Target, an endoribonuclease from Actinomycetes (possibly a single domain): MTNLAPASPAEARHPYSPVRSTEAGLVYISGQLGIVDGKVVDGGIVHETRQALANVRSKLASAGLELRHLVKITVYLASMDDRNAMDAIYQETLPEPLPARTCIAVAELPYKARVEFDAIAARD

Starting binder, a nanobody: DVQLVESGGGVVQPGGSLRLSCVASGYTSDIFVTGWYRQAPGKEREKVAHIWDDDDAEYADSAKGRFTISRDESKNTVYLQMNSLRPEDTAAYYCRAIDSRNGKPYWGQGTLVTVSS

Structure prediction before any mutation:
């Protein structure tokens, strides 16, 4: 599947596809950070988590999907100290049934972000 | 810390309406999201609706089209307007708020809603 045209010039020129679908109905979404207009949102882990999940929702929508279609999420945190705060917003955002999940801390995320979500969805 | 007090529960006939209130006190300036949850006897607690501090609201499927969440920042109050009530809406309803700085959740004591004919 080819990528849709970028929503703005800031979205052009990434060395990856934002969304890739397979013929089997799996949809892979590139990692999403809590960014708006190329910058990490202010407010720390809680605001970053809300924005990153909103960005996942936006990428799903470009493939005609919703959060309920998620089957796997990998959560990358800059620190495990942030897991409970991330989970509070995550649980407020995602519908049942929840996707399978891996959550790990990493040495560093792009833009010094606190959280990144890597997601796989499946069509109905 | 934040304290949440629910009110507005009661007994109502099927098809009736109730308006629940959740009043927050304490350090309320850090509340990022407030939600309503419910728990029927013998059931797991489930989300009904929530509202973010920018007034964006989301609903569980069971609530869509019948319930409306709103907030009045000047009164530190979040409301759940429940219309077209059904017997399966019978539950204890709880308010939950989440702190923007560290994600700390706060819960109210609950208010009972009974829908019976």
């Amino acid at each position: 599947m080819t990528n849709l045209a970028p929503a703005s010039p800031a979205e052009a020129r990434h060395p990856y596809s934002p969304v890739r679908s397979t013929e089997a109905g799996l949809v892979y979404i590139s990692g999403q950070l809590g960014i708006v207009d190329g910058k990490v949102v202010d407010g720390g882990i809680v605001h970053e988590t809300r924005q990153a999940l909103a960005n996942v929702r936006s990428k799903l929508a470009s493939a005609g999907l919703e959060l309920r279609h998620l089957v796997k999420i990998t959560v990358y945190l800059a620190s495990m100290d942030d897991r409970n705060a991330m989970d509070a917003i995550y649980q407020e955002t995602l519908p049942e049934p929840l996707p399978a999940r891996t959550c790990i801390a990493v040495a560093e995320l792009p833009y010094k972000a606190r959280v990144e979500f890597d997601a796989i969805a499946a069509r109905d | 810390d934040v304290q949440l007090v629910e009110s507005g529960g009661g007994v109502v006939q099927p098809g009736g309406s109730l308006r629940l209130s959740c009043v927050a006190s304490g350090y309320t300036s850090d509340i990022f999201v407030t939600g309503w949850y419910r728990q029927a006897p013998g059931k797991e607690r489930e989300k009904v609706a929530h509202i973010w501090d920018d007034d964006d609201a989301e609903y569980a499927d069971s609530a869509k089209g019948r319930f409306t969440i709103s907030r009045d920042e000047s009164k530190n109050t979040v409301y759940l307007q429940m219309n077209s009530l059904r017997p399966e809406d019978t539950a204890a309803y709880y308010c939950r708020a989440i702190d923007s700085r560290n994600g700390k959740p706060y819960w109210g004591q609950g208010t009972l809603v009974t829908v019976s004919s």

Every structure here is computed, and every effect on binding is a prediction, not a measurement. Numbering runs sequentially along each chain, without an antibody scheme.

The site is mostly helical. Target V46, H47, R50 and I89 form a patch against which binder F32 rests. Target E92 takes hydrogen bonds from binder Y37 and H50 and a salt bridge from binder R96. Target R50 pairs with binder D54 and D56, and target R57 with binder E58. All mutations are in the binder, and each variant is built on the best design so far, the incumbent.

## Variant 1: F32Y, R96H

With F32Y and R96H, predicted affinity is far lower. The first adds a hydroxyl to a CDR1 ring, and the second replaces the CDR3 arginine paired with target E92 by a shorter, mostly neutral histidine. Losing that salt bridge may matter, but no reliable pose emerges and neither mutation is isolated.

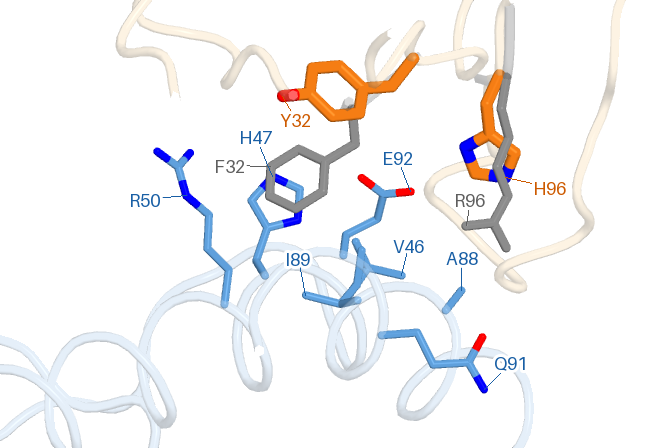
F32Y and R96H overlaid on the earlier pose, old side chains gray and new ones orange, with target V46, H47, R50, I89 and E92 among the residues in blue. Throughout, dashed lines are the polar contacts of just the one model drawn; a bond that most other predictions lack is treated as absent in the text.

## Variant 2: F32L, G103K

F32L with G103K comes out far behind in the prediction. Leucine removes the ring lying on target V46, H47, R50 and I89, while lysine adds bulk where CDR3 only grazes target V46, A85 and A88. The binder's placement becomes uncertain, so lost packing and crowding are only possible causes.

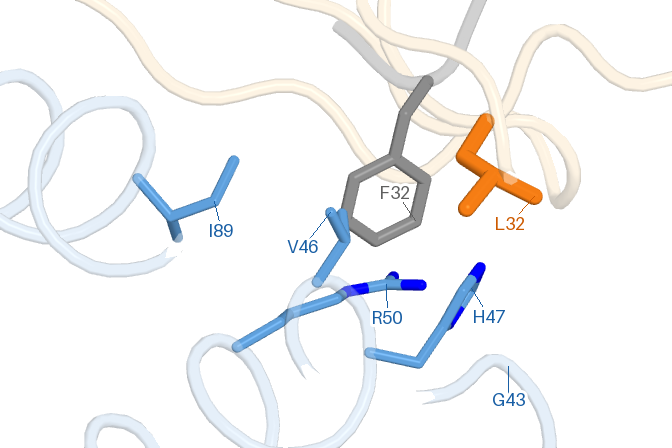
F32L beside target G43, V46, H47, R50 and I89.

## Variant 3: F32W, I98P, G103A

The modelled interaction gets much weaker with F32W, I98P and G103A. In the incumbent, binder I98 lies against target A88, I89 and E92. Proline could disrupt that packing and bend CDR3, or tryptophan could overfill its patch, but there is no dependable pose to check.

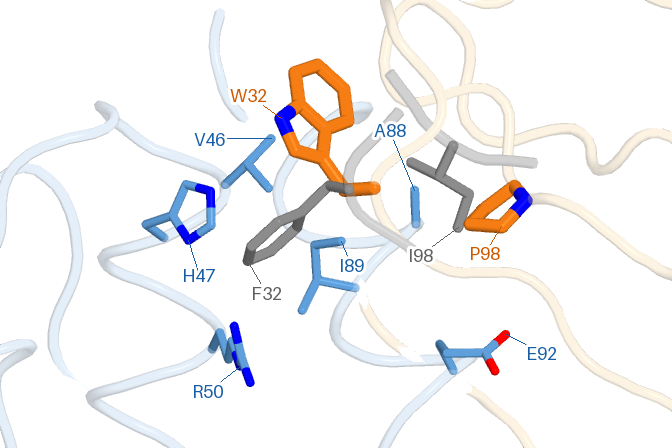
F32W and I98P with target V46, H47, R50, A88, I89 and E92.

## Variant 4: F32P, R96K, S100N

Together, F32P, R96K and S100N are expected to hurt binding. Lysine keeps the charge that pairs with target E92, and binder S100 only brushes target G43, V46 and H47. Losing the aromatic ring to proline is therefore a plausible cause, though the new contacts cannot be assigned.

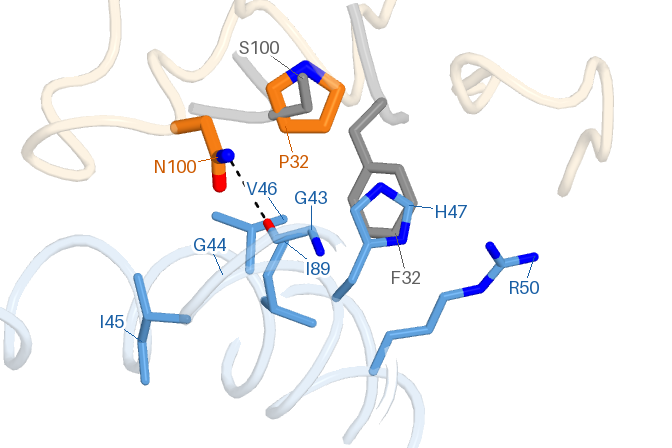
F32P and S100N near target G43, V46, H47, R50 and I89.

## Variant 5: F32Y, H50N

Predicted affinity is higher with F32Y and H50N, and this variant becomes the incumbent. Tyrosine keeps the phenylalanine's contacts with target V46, H47, R50 and I89. In CDR2, asparagine retains the hydrogen bonds to the side chain and backbone of target E92. Binder positions 47 and 50 stop packing against that glutamate, and binder W52 now reaches it.

The smaller asparagine may allow a better fit, but the gain belongs to the pair. Tyrosine is evidently tolerated here, so it need not be the fault in variant 1.

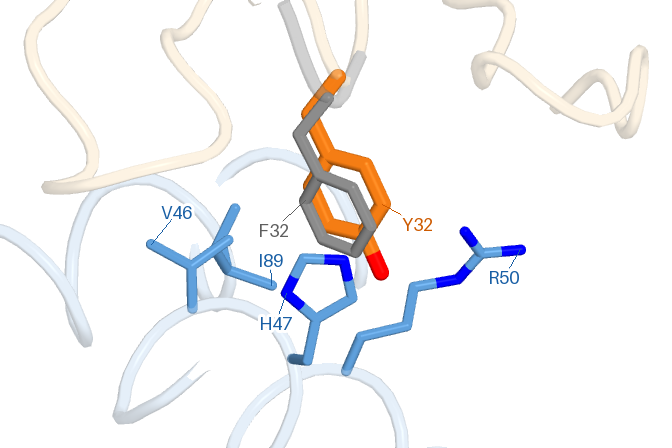
F32Y against target V46, H47, R50 and I89.

## Variant 6: V33A, R96K, S100Q

The variant carrying V33A, R96K and S100Q scores below the incumbent. Lysine preserves the salt bridge to target E92, and glutamine stays peripheral. However, alanine loses valine's contact with E92, binder I98 also loses it, and binder N50 no longer hydrogen-bonds there.

New packing by binder Y37 and N50, plus a bond from binder K47 to the target L94 backbone, apparently cannot compensate. Keeping the charge seems insufficient when the surrounding network loosens.

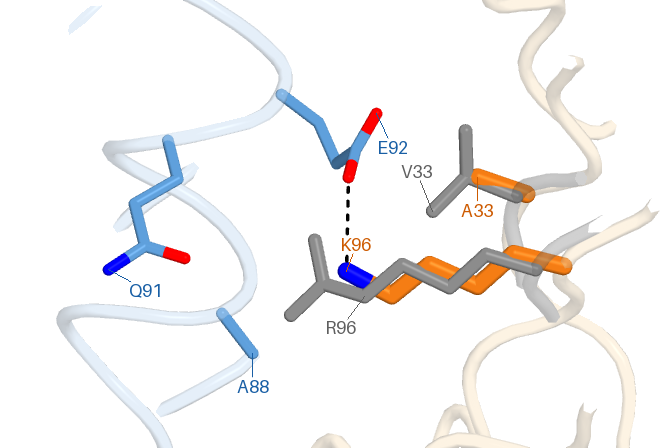
R96K and V33A around target A88, Q91 and E92.

## Variant 7: E58M

E58M alone makes the modelled interaction stronger and is carried forward. This CDR2 position trades a salt bridge with target R57 for packing against target T93. In the binder's framework, Y37 gains packing with target E92, and K47 bonds to the target L94 backbone. Exposed salt bridges often contribute little because water competes for both charges, which may explain why a flexible nonpolar chain does better.

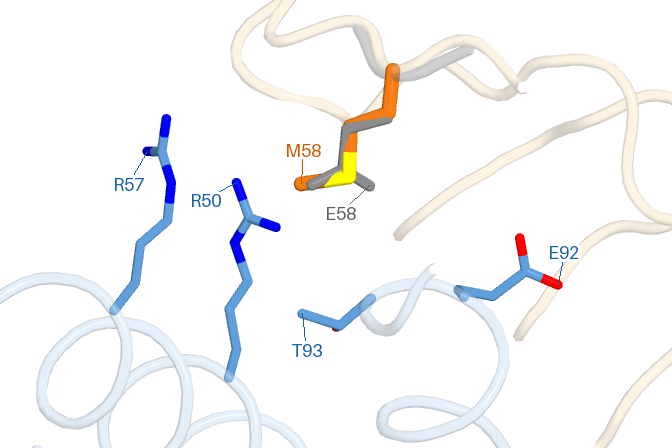
E58M among target R50, R57, E92 and T93.

## Variant 8: N50Y, R96Q

N50Y and R96Q put the design far behind in the prediction. Both alter partners of target E92: a bulky ring replaces a compact hydrogen bonder, and a neutral amide replaces a positive charge. Damage to that network is a reasonable inference, although the complex is too uncertain to inspect.

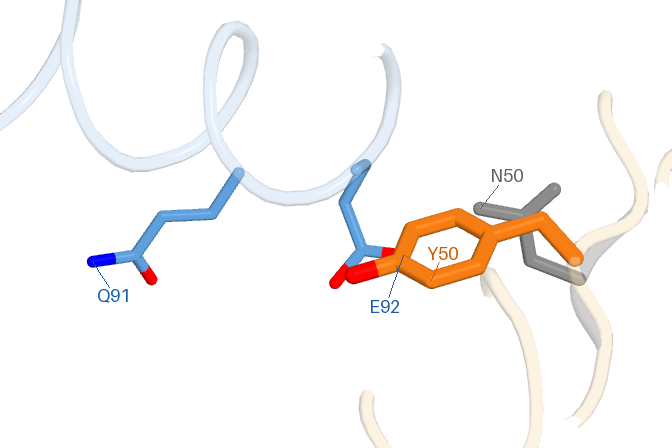
N50Y overlaid on the earlier pose, with target Q91 and E92.

## Variant 9: Y32K, R101Y

Predicted affinity is much lower after Y32K and R101Y, and no trustworthy pose remains. Binder R101 only skims target V46, whereas Y32 covers a whole patch. Lysine lacks the flat ring and would bring positive charge near target R50, making it a suspect, though R101Y may contribute.

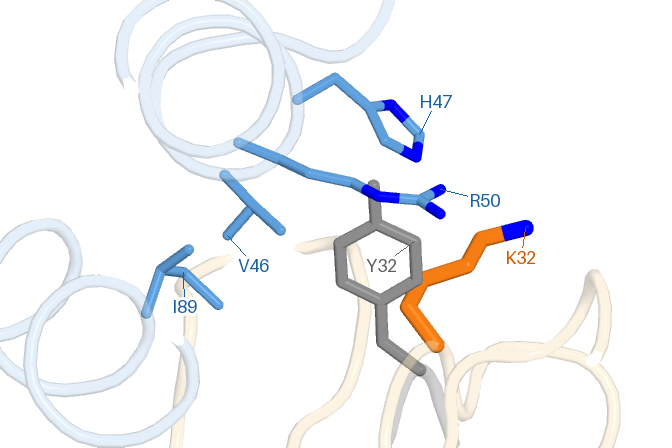
Y32K with target V46, H47, R50 and I89.

## Variant 10: V33R, G103I

V33R plus G103I scores far below the incumbent. Arginine might look suited to target E92, which binder V33 touches, but that glutamate is already surrounded. Isoleucine replaces a flexible glycine close to target V46, A85 and A88. Either could crowd the interface; the model offers no firm placement to decide.

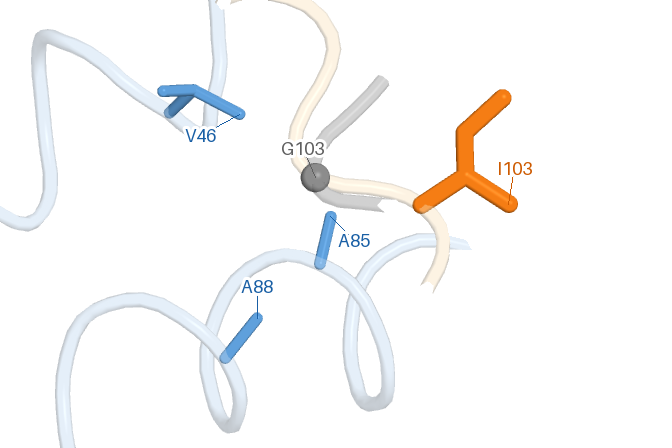
G103I overlaid on the earlier pose, near target V46, A85 and A88.

## Variant 11: W52Q, D99L, G103E

The combination of W52Q, D99L and G103E is expected to hurt binding greatly. Glutamine removes a broad CDR2 ring spanning target R50, I89 and E92. Binder D99 and G103 make only glancing contacts but may shape CDR3. With no credible new pose, these effects stay unresolved.

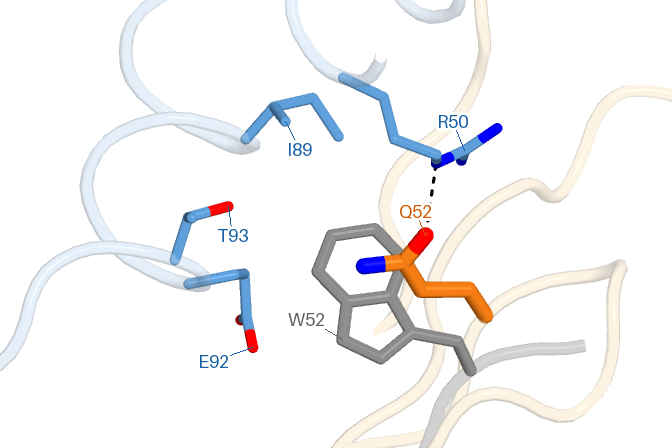
W52Q beside target R50, I89, E92 and T93.

## Variant 12: D56E, R96H, S100D

With D56E, R96H and S100D, the design comes out ahead in the prediction and becomes the incumbent. Glutamate, one carbon longer than aspartate, keeps the salt bridge to target R50 and also reaches target R57, which lost its partner with E58M. Histidine hydrogen-bonds to target E92 in place of the salt bridge, and binder D100 settles against target H47. R96H, also present in variant 1, is thus tolerated in this setting.

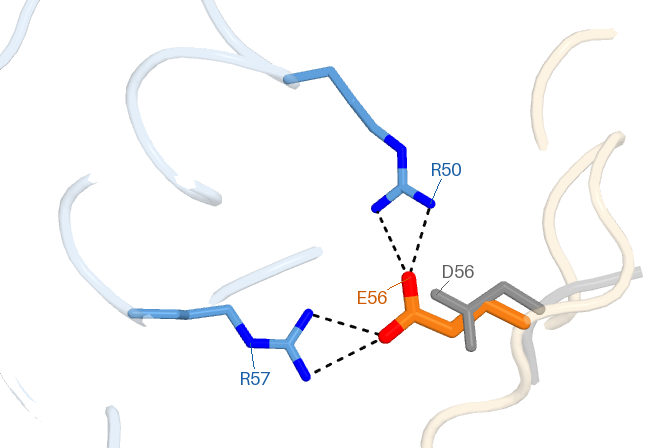
D56E with target R50 and R57.

## Variant 13: H96R, D100S

The reversions H96R and D100S leave predicted affinity about unchanged, so the incumbent stays. Arginine regains its salt bridge to target E92 and bonds to target Q91, while serine returns to light contact around target H47. This design differs from variant 7 only by D56E, pointing to that mutation as the main source of variant 12's gain. The two reversions may each matter little or may cancel.

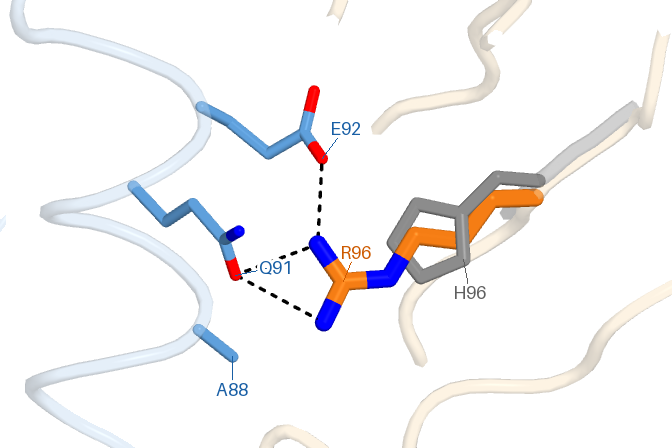
H96R near target A88, Q91 and E92.

## Variant 14: W52V, I98K

W52V and I98K make the modelled interaction far weaker. Valine is probably too small to cover target R50, I89 and E92 as tryptophan does, and lysine puts a charge where isoleucine rests on target A88 and E92. The new pose is unreliable, so lost nonpolar packing remains an inference.

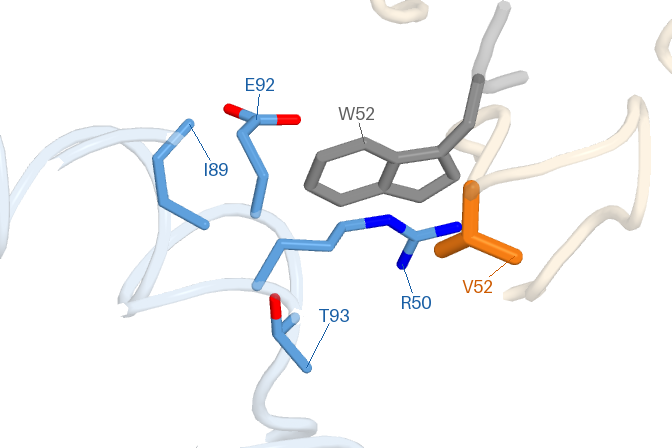
W52V overlaid on the earlier pose, with target R50, I89, E92 and T93.

## Variant 15: D54E, R101Y

D54E with R101Y scores far below the incumbent. Binder D54 forms a salt bridge with target R50, and glutamate keeps that charge; binder R101 sits at the fringe. No convincing pose results, and the old contacts do not explain so large a drop. R101Y also appears in variant 9, but never alone.

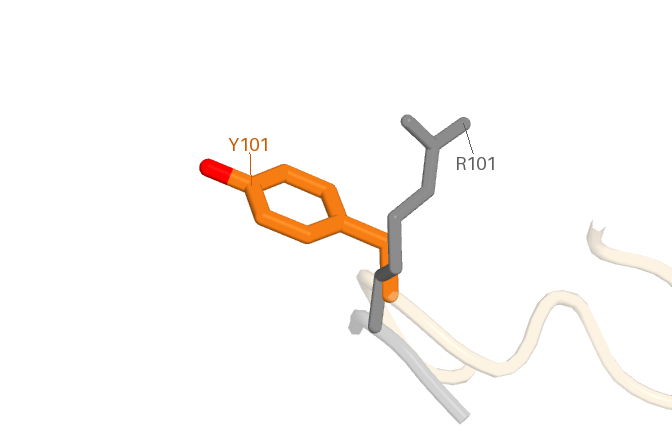
R101Y overlaid on the earlier pose, with no target residue close enough to draw.

## The final design and what the target favors

Variant 12 is the overall best. It carries F32Y, H50N, D56E, E58M, R96H and S100D, scores far above the start, and has a confidently predicted interface.

Final sequence: DVQLVESGGGVVQPGGSLRLSCVASGYTSDIYVTGWYRQAPGKEREKVANIWDDDEAMYADSAKGRFTISRDESKNTVYLQMNSLRPEDTAAYYCHAIDDRNGKPYWGQGTLVTVSS

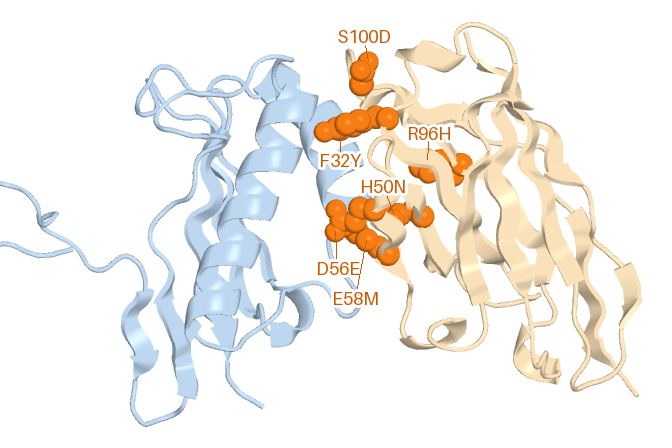
The final complex, target pale blue and binder pale orange, with side chains that differ from the start as orange spheres.

The predictions favor surrounding target E92 with hydrogen-bond donors: binder Y37, a compact N50, and histidine or arginine at 96, with K47 holding the nearby target backbone. Aromatic binder residues Y32 and W52 cover the surface around target R50 and I89, while nonpolar I98 meets target A88 and M58 meets target T93. Binder acids at 54 and 56 pair with target R50, and glutamate at 56 also reaches target R57.

The cautions are less certain because they come from combined mutations. The predictions disfavor removing the rings at binder positions 32 or 52, loosening or crowding the network around target E92, placing proline or lysine at binder 98, replacing binder G103, and putting tyrosine at binder 101.